# Mutating a minibinder against HesB

The target is the Fe-S cluster assembly protein HesB from Microbispora, or possibly one domain of it: MLTLTDRAVQAIRDLMVGEYLPKRAGLRISALPGEAAGLEFSLVSAPSPGDEVLDRSDVRVFLEPEAAGLLRDRTLDVHTGPGGRPTFQFTPES

The starting design is a 91-residue minibinder: SRAAFKQYAWLDPKGGDYLVVAVELKKGGKKDYLVFDSESDEVFEASAEDKKEIVKYFKELIKLRKKGASEEEIEKVKEKLRKAFEKAKSQ

Predicted starting complex, target first:
């Protein structure tokens, strides 16, 4: 299933705090309609019906079923860009 | 959902490459994007126009790999993608 690095967990935690989101909130990854292999990442207050829930420490990731299939055996990491803004990325299986 | 964070990604199922596009809203309503290219391991800002071109070529790459296109065809699209990256970074 999708694995999260410590950096990704920390980035999600920072986003939750910065966005003043409740503890049940999380990062949601969903498939883009009409787009093969396209994904959308968003912060949501709760999972949608049917989402897979990944709990890591005090952060949660919600995977729409189609997105979970695309992310099988991938690792979610984070890259810090200009101004220190994080972007979520993937790494090869390790 | 909160309007401050949104990101997109496209995954090349055979090549292991991927493209990430994070939406960044600027004052005055003009949008900029942060683009991450897995091959170069770089994050840079792009305009809406340059982001659209980058996404177009990356999606073409996915389609070619799905069809089993030749390595030569794939490399031609990769070169267009690299040029689109350079154009976006120069602005």
């Amino acid at each position: 299933m999708l694995t999260l690095t410590d950096r990704a967990v920390q980035a999600i935690r920072d986003l939750m705090v910065g966005e003043y989101l409740p503890k049940r909130a999380g990062l949601r990854i969903s498939a883009l309609p009409g787009e093969a292999a396209g994904l959308e990442f968003s912060l949501v207050s709760a999972p949608s019906p049917g989402d897979e829930v990944l709990d890591r420490s005090d952060v949660r990731v919600f995977l729409e079923p189609e997105a979970a299939g695309l992310l099988r055996d991938r690792t979610l990491d984070v890259h810090t860009g200009p101004g220190g803004r994080p972007t979520f990325q993937f790494t090869p299986e390790s | 959902s909160r309007a401050a964070f949104k990101q997109y990604a496209w995954l090349d199922p055979k090549g292991g490459d991927y493209l990430v596009v994070a939406v960044e809203l600027k004052k005055g309503g003009k949008k900029d994007y942060l683009v991450f290219d897995s091959e170069s391991d770089e994050v840079f800002e792009a305009s809406a126009e340059d982001k659209k071109e980058i996404v177009k070529y990356f999606k073409e790459l996915i389609k070619l790999r799905k069809k089993g296109a030749s390595e030569e065809e794939i490399e031609k699209v990769k070169e267009k993608l690299r040029k689109a990256f350079e154009k976006a970074k120069s602005q």

The binder's first strand pairs with the target's backbone at A37, L39 and F41, placing side chains near the target's hydrophobic L15, F88 and F90. Its other strands face the target from H79 to F90. All structures and binding effects here are model predictions, not experimental findings. Mutations are always in the binder.

## Y8->W/L11->Q/K66->R

The binder's Y8 rests on the target's L32 and E40. L11 pairs its backbone with target A37 and touches L39, L70, R74 and F90, while K66 grazes target A36.

This mutant should bind about as avidly as the starting design, which remains the running best. W8 keeps the tyrosine's partners, R66 stays peripheral, and Q11 trades its contacts for a hydrogen bond to target R74, perhaps an even exchange.

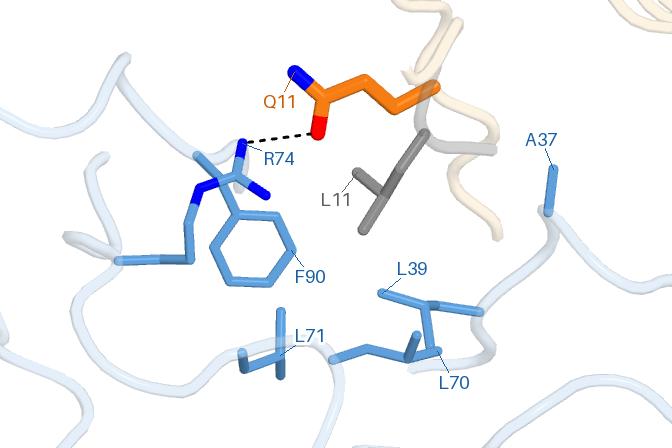
L11->Q near target A37, L39, R74 and F90, with the old side chain gray, the new one orange and the target's residues blue. The close-ups each come from a single predicted structure, whose polar contacts are dashed; only those that persist from model to model count as bonds in the text.

## R2->H/E24->F

R2, in a binder loop, lies against target E19. E24, on the second strand, has no lasting target contact.

The pair is predicted to help binding and becomes the running best. H2 only brushes E19, but F24 settles on target R85 and P86, and binder D32 gains a salt bridge to R85. An aromatic ring suits proline and the flat face of arginine, making F24 the likelier contributor, though neither mutation is isolated here.

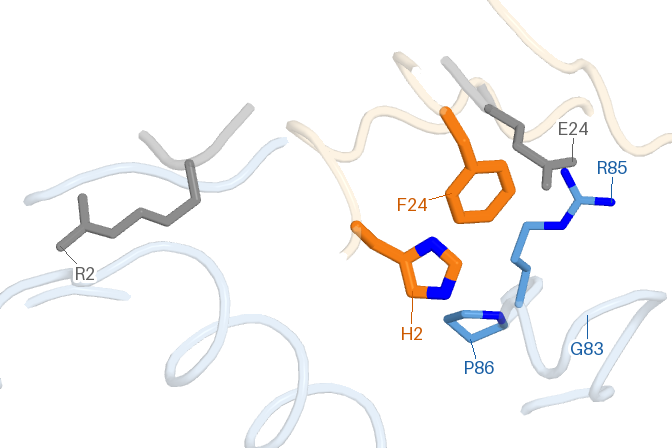
R2->H/E24->F with target G83, R85 and P86, the old binder overlaid on the new pose.

## D32->E/F36->R/I62->V

Binder D32 forms that salt bridge with target R85, F36 covers target H79 and Q89, and I62 touches target A37.

One would expect this mutant to bind more weakly than the running best. E32 keeps the bridge, but R36 offers only a hydrogen bond to Q89, V62 no longer reaches the target, and binder Y18 loses target F90. The scattered loss of packing may be responsible.

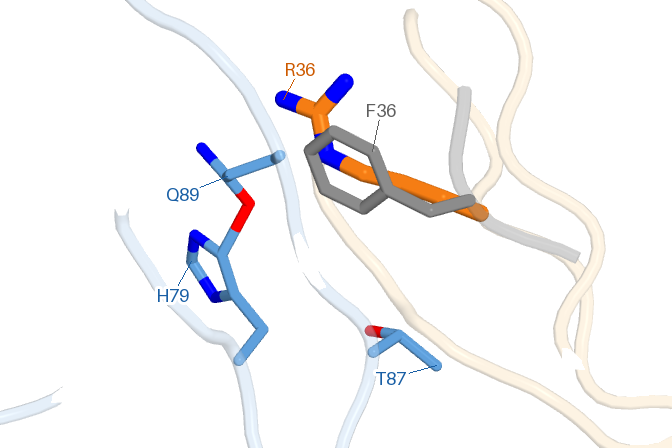
F36->R beside target H79, T87 and Q89.

## D32->N/E45->Q

The binder's D32 and E45 both form salt bridges with target R85.

Swapping both for amides loosens predicted binding. Neither N32 nor Q45 holds a steady contact. Since size barely changes, the likely cost is leaving the arginine without either negative partner.

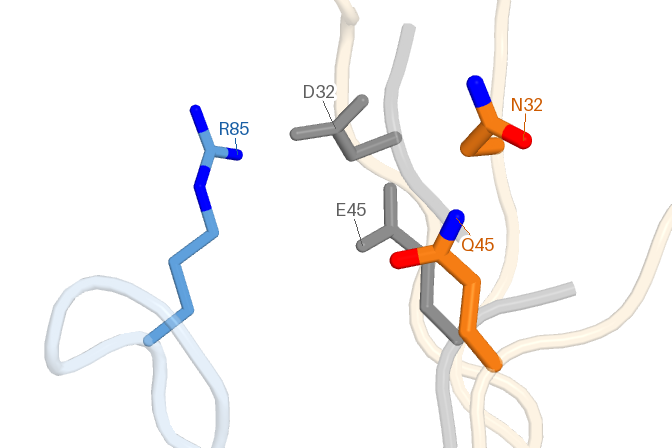
D32->N/E45->Q around target R85.

## F24->A

This mutation removes the binder ring lying on target R85 and P86.

The mutant should bind less avidly than the running best. A24 hardly reaches R85, and the salt bridges from binder D32 and E45 both disappear. This single change suggests that the ring supplies packing and also holds the arginine where the acids can meet it.

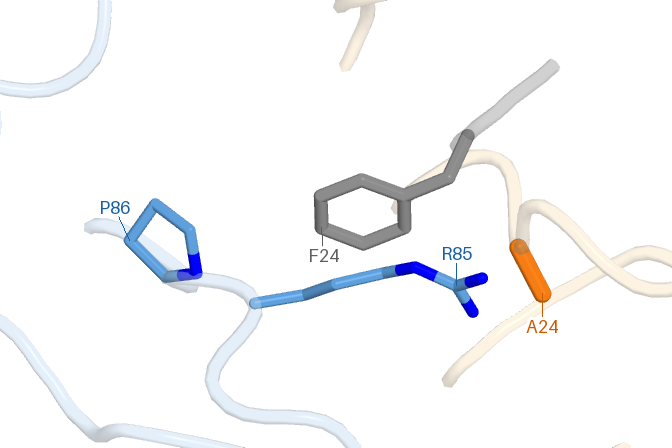
F24->A next to target R85 and P86.

## Y8->L/Y18->F/L34->V

Binder Y8 sits on target L32 and E40. Y18 touches target Q89 and F90 and hydrogen-bonds to the F90 backbone, while L34 spans target P82, R85 and T87.

In the prediction, the combination seems to hurt binding. L8 keeps the same partners, F18 loses the hydrogen bond, and V34 retains only T87. Valine's shorter reach is a plausible cause, but the three effects cannot be separated.

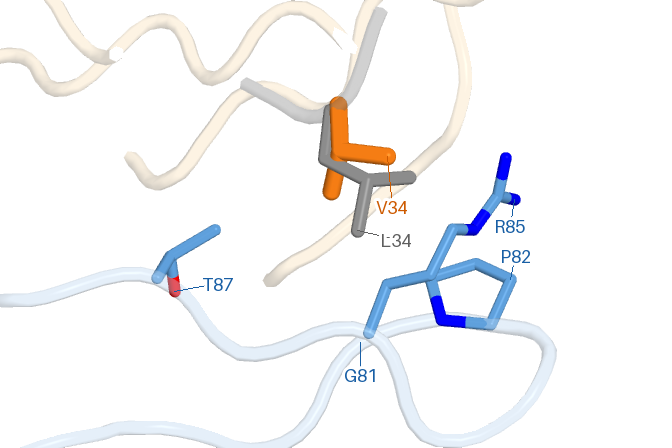
L34->V among target G81, P82, R85 and T87.

## F24->Y/V43->E

Binder F24 lies on target R85 and P86, and V43 on target H79 and G81.

One would expect this mutant to bind far more weakly than the running best. Y24 keeps its packing and adds a hydrogen bond to the P86 backbone, and E43 hydrogen-bonds to H79. However, E43 leaves G81, and binder L34 loses target P82 and T87. The new polar groups may disturb a snug patch by more than their bonds repay.

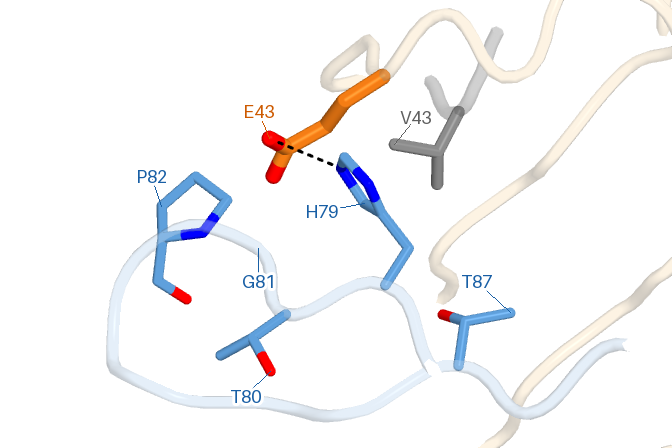
V43->E facing target H79, G81, P82 and T87.

## Q7->L/D32->Q/F36->Q

Binder Q7 pairs its backbone with target F41, touches F41 and F88, and hydrogen-bonds to the F88 backbone. D32 bridges to target R85, and F36 covers target H79 and Q89.

Together these mutations roughly preserve predicted binding, and the running best stands. L7 loses the bond to F88, but Q36 shifts toward T87 and F88 and makes one of its own, possibly compensating. Q32 barely meets R85, so that salt bridge appears dispensable in this combination.

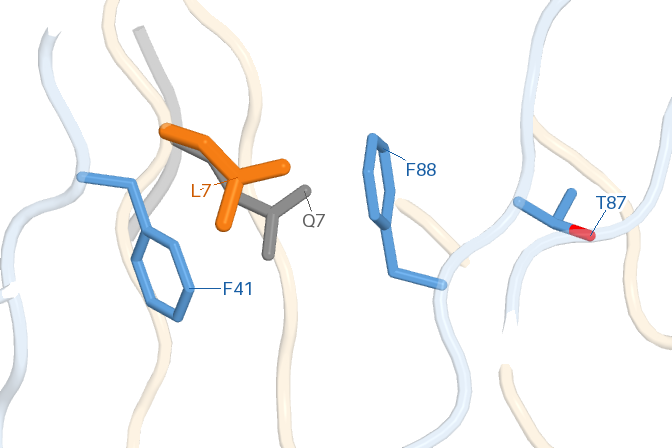
Q7->L against target F41, T87 and F88.

## F36->L

Here only the binder ring over target H79 and Q89 changes.

The mutant should bind about as avidly as the running best and is not kept. L36 holds Q89 alone, while binder D41 picks up a hydrogen bond to H79. An aromatic side chain seems optional here.

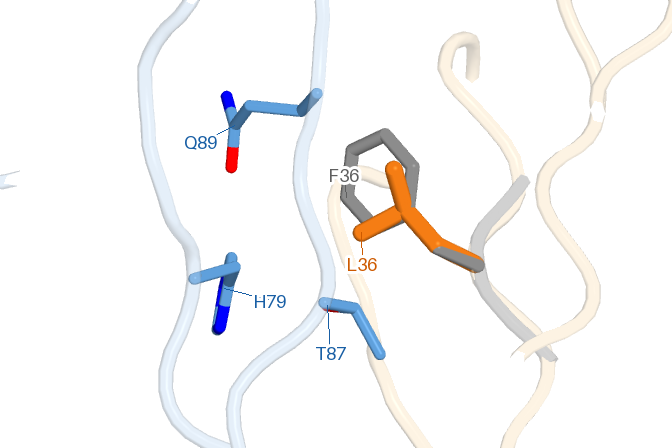
F36->L near target H79, T87 and Q89.

## Q7->F/A9->I/Y18->V

Binder Q7 sits between target F41 and F88, A9 only pairs its backbone with target L39, and Y18 engages target Q89 and F90.

This trio is predicted to hurt binding badly. F7 reaches further, to target L15 and P86, and I9 touches F41 and F90. But the hydrogen bond from position 7 to F88 goes, binder F5 loses F88, and V18 scarcely meets F90. The added ring may crowd its neighbors, though the contacts do not single out a cause.

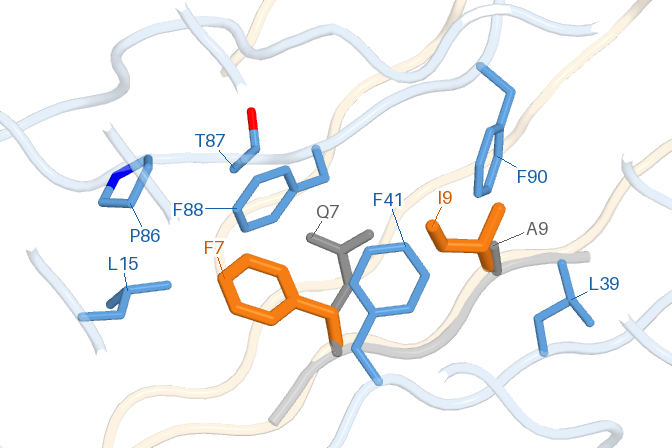
Q7->F/A9->I among target L15, L39, F41, P86, F88 and F90.

## Y18->F

Binder Y18 rests on target Q89 and F90, and this mutation removes the hydroxyl that bonds to the F90 backbone.

One would expect the mutant to bind about as tightly as the running best, which stays. F18 keeps both packing partners. The hydrogen bond apparently adds little, pointing to the other mutations in Y8->L/Y18->F/L34->V as the source of that predicted loss.

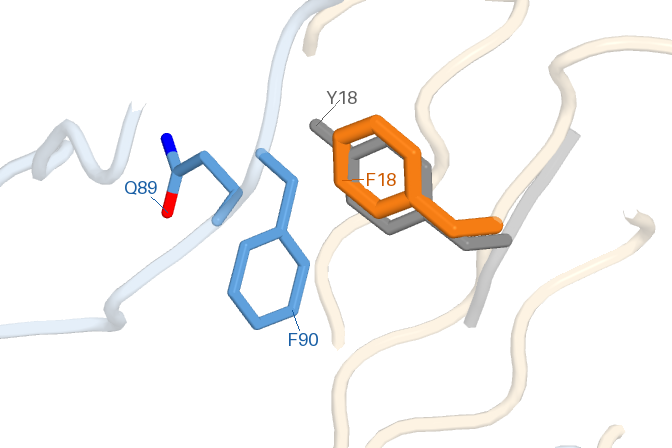
Y18->F beside target Q89 and F90.

## Q7->E

The binder's Q7, nestled against target F41 and F88, becomes an acid of nearly the same shape.

The mutation leaves predicted binding about level and is not carried forward. E7 reproduces the glutamine's contacts, including the bond to the F88 backbone. Fit may matter more than charge here.

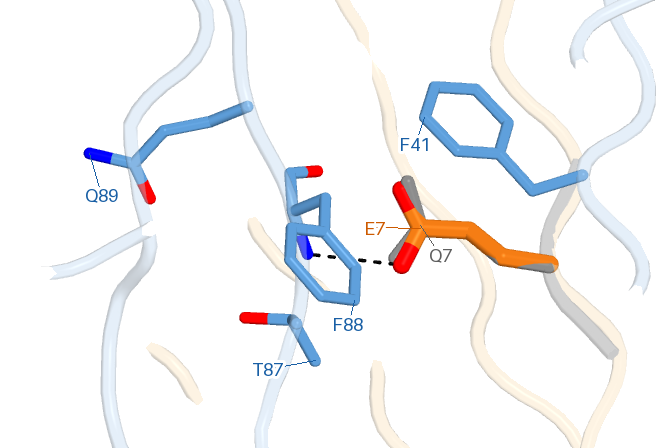
Q7->E with target F41, T87, F88 and Q89.

## A9->L

Binder A9 pairs its backbone with target L39, but its methyl group makes no steady contact.

This mutant should bind more avidly and becomes the running best. L9 keeps the pairing and packs against target L39, F41 and F90, although binder L11 and Y18 give up F90. Leucine probably fills a hydrophobic space that alanine leaves open.

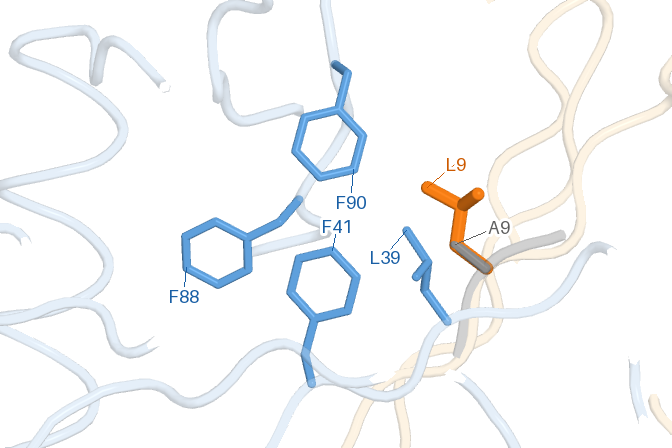
A9->L amid target L39, F41, F88 and F90.

## A4->N/L11->A/E86->R

Binder A4 makes a backbone hydrogen bond with target E19. L11 now contributes only its backbone pairing with target A37, and E86, in the binder's second helix, has no steady target contact.

The prediction says these help binding, so all three join the running best. N4 keeps the backbone bond and adds packing and another hydrogen bond to E19. A11 preserves the pairing, and R86 stays off the interface. The asparagine's hydrogen-bonding amide is the most visible explanation, but it is not tested alone.

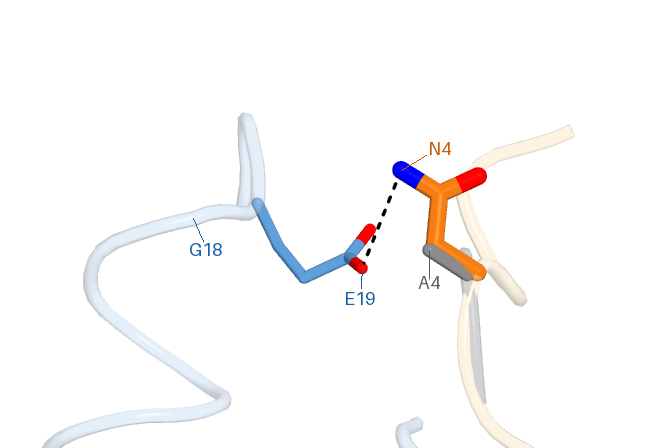
A4->N next to target G18 and E19.

## D32->P/I62->L

Binder D32 pairs its charge with target R85, and I62 leans on target A37.

One would expect this mutant to bind more weakly than the running best. P32 loses the salt bridge and L62 only skims A37. Proline also lacks the backbone NH used in sheets, so it may unsettle the binder's third strand.

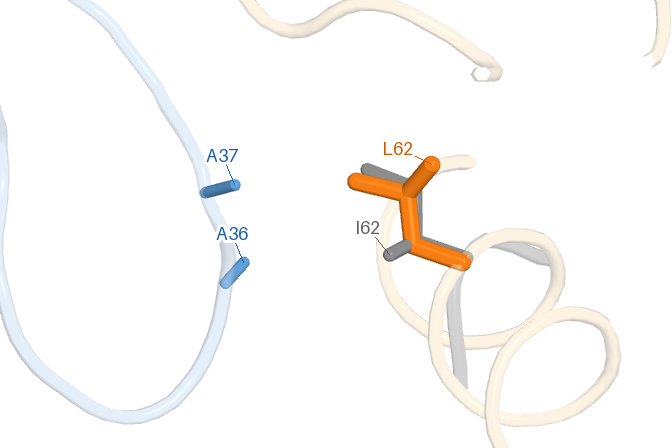
I62->L near target A36 and A37.

## L9->I/L34->I/D41->E

Binder L9 touches target F41 and F90, L34 spans target G81, P82, R85 and T87, and D41 hydrogen-bonds to target H79.

These conservative mutations roughly preserve predicted binding and are not kept. I9 holds the same partners, I34 retains R85 and T87, and E41 lets go of H79. Isoleucine seems an adequate substitute at both sites, and the H79 bond looks expendable.

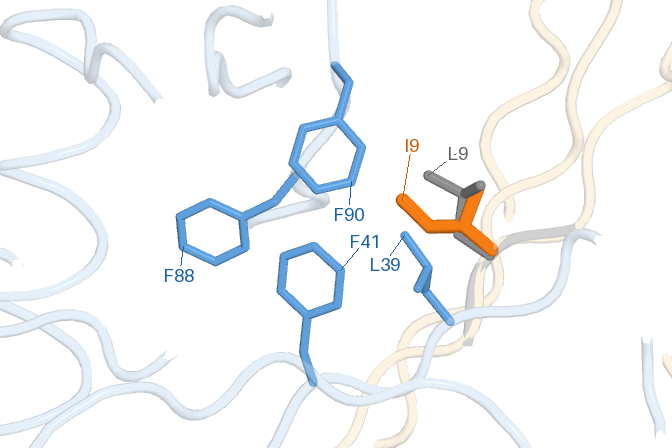
L9->I among target L39, F41, F88 and F90.

## H2->N/Y18->S

Binder H2 now rests on target L21, and Y18 on target Q89 alone.

The mutant should bind about as avidly as the running best, which is unchanged. N2 just brushes target G18 and E19, and S18 makes no steady contact. Both positions look peripheral, perhaps because binder L9 now covers F90 in place of Y18.

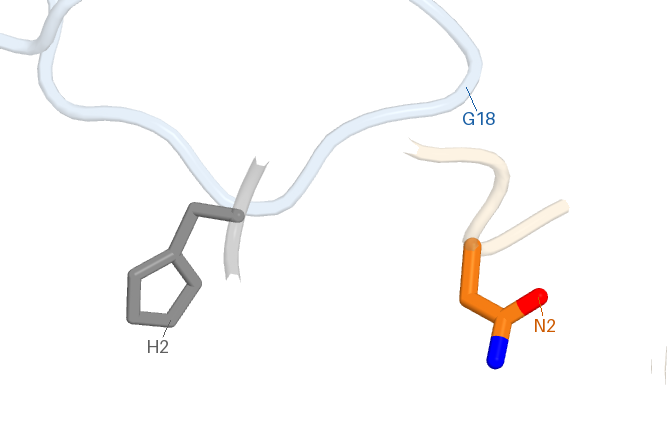
H2->N near target G18, the old binder overlaid on the new pose.

## L34->F

Binder L34 fits against target G81, P82, R85 and T87.

Phenylalanine here is predicted to hurt binding. F34 keeps only P82 and R85, and binder E45 loses its salt bridge to R85. The rigid ring probably fits this spot poorly and disturbs the arrangement around the arginine.

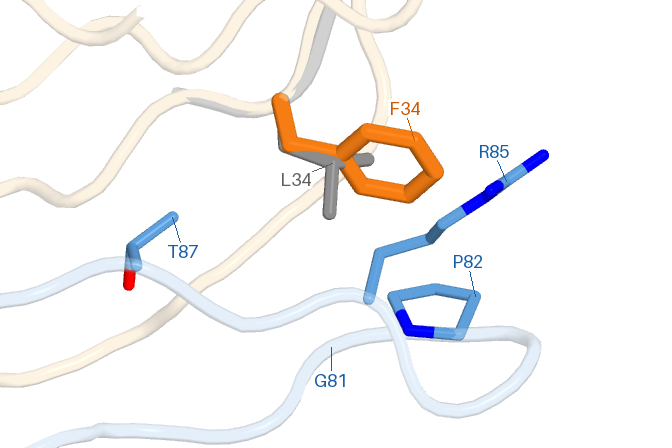
L34->F against target G81, P82, R85 and T87.

## What this target wants

The best design carries R2->H/A4->N/A9->L/L11->A/E24->F/E86->R. It is predicted to bind far better than the start, with a confidently modelled interface.

Its sequence is: SHANFKQYLWADPKGGDYLVVAVFLKKGGKKDYLVFDSESDEVFEASAEDKKEIVKYFKELIKLRKKGASEEEIEKVKEKLRKAFRKAKSQ

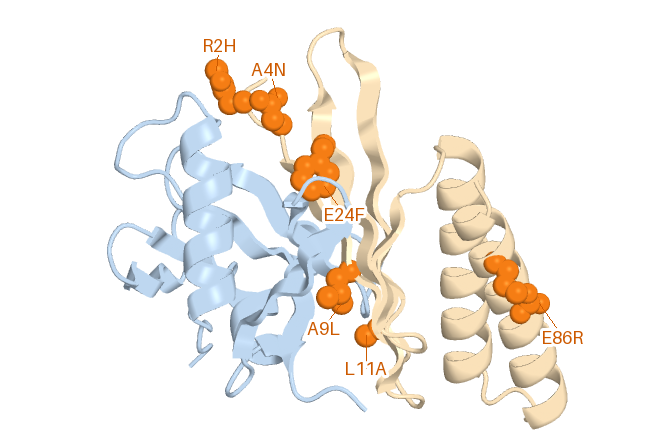
The final complex, target pale blue and binder pale orange, with side chains that differ from the start as orange spheres.

The predictions favor a first strand whose positions 7, 9 and 11 pair with target F41, L39 and A37. Position 9 wants leucine or isoleucine against target F41 and F90. Position 7 accepts glutamine, glutamate or, in combination, leucine, and position 11 can be small. Asparagine at 4 appears to suit target E19. Binder F5, K6, W10 and K59 also contact the target but are never varied.

Around target R85 and P86, the predictions favor phenylalanine at binder position 24, leucine or isoleucine at 34, and acids at 32 and 45, although D32 can sometimes be spared. Positions 2, 18 and 36 tolerate some substitution.

They disfavor alanine at 24, phenylalanine at 34, and neutralizing both acids together. Phenylalanine at 7, proline at 32, valine at 34, arginine at 36, glutamate at 43 and replacements for I62 also warrant caution, though each appears only alongside other mutations. Overall, the predictions favor well-fitted hydrophobic side chains along the paired strand and around target R85, with negative charge kept close to that arginine.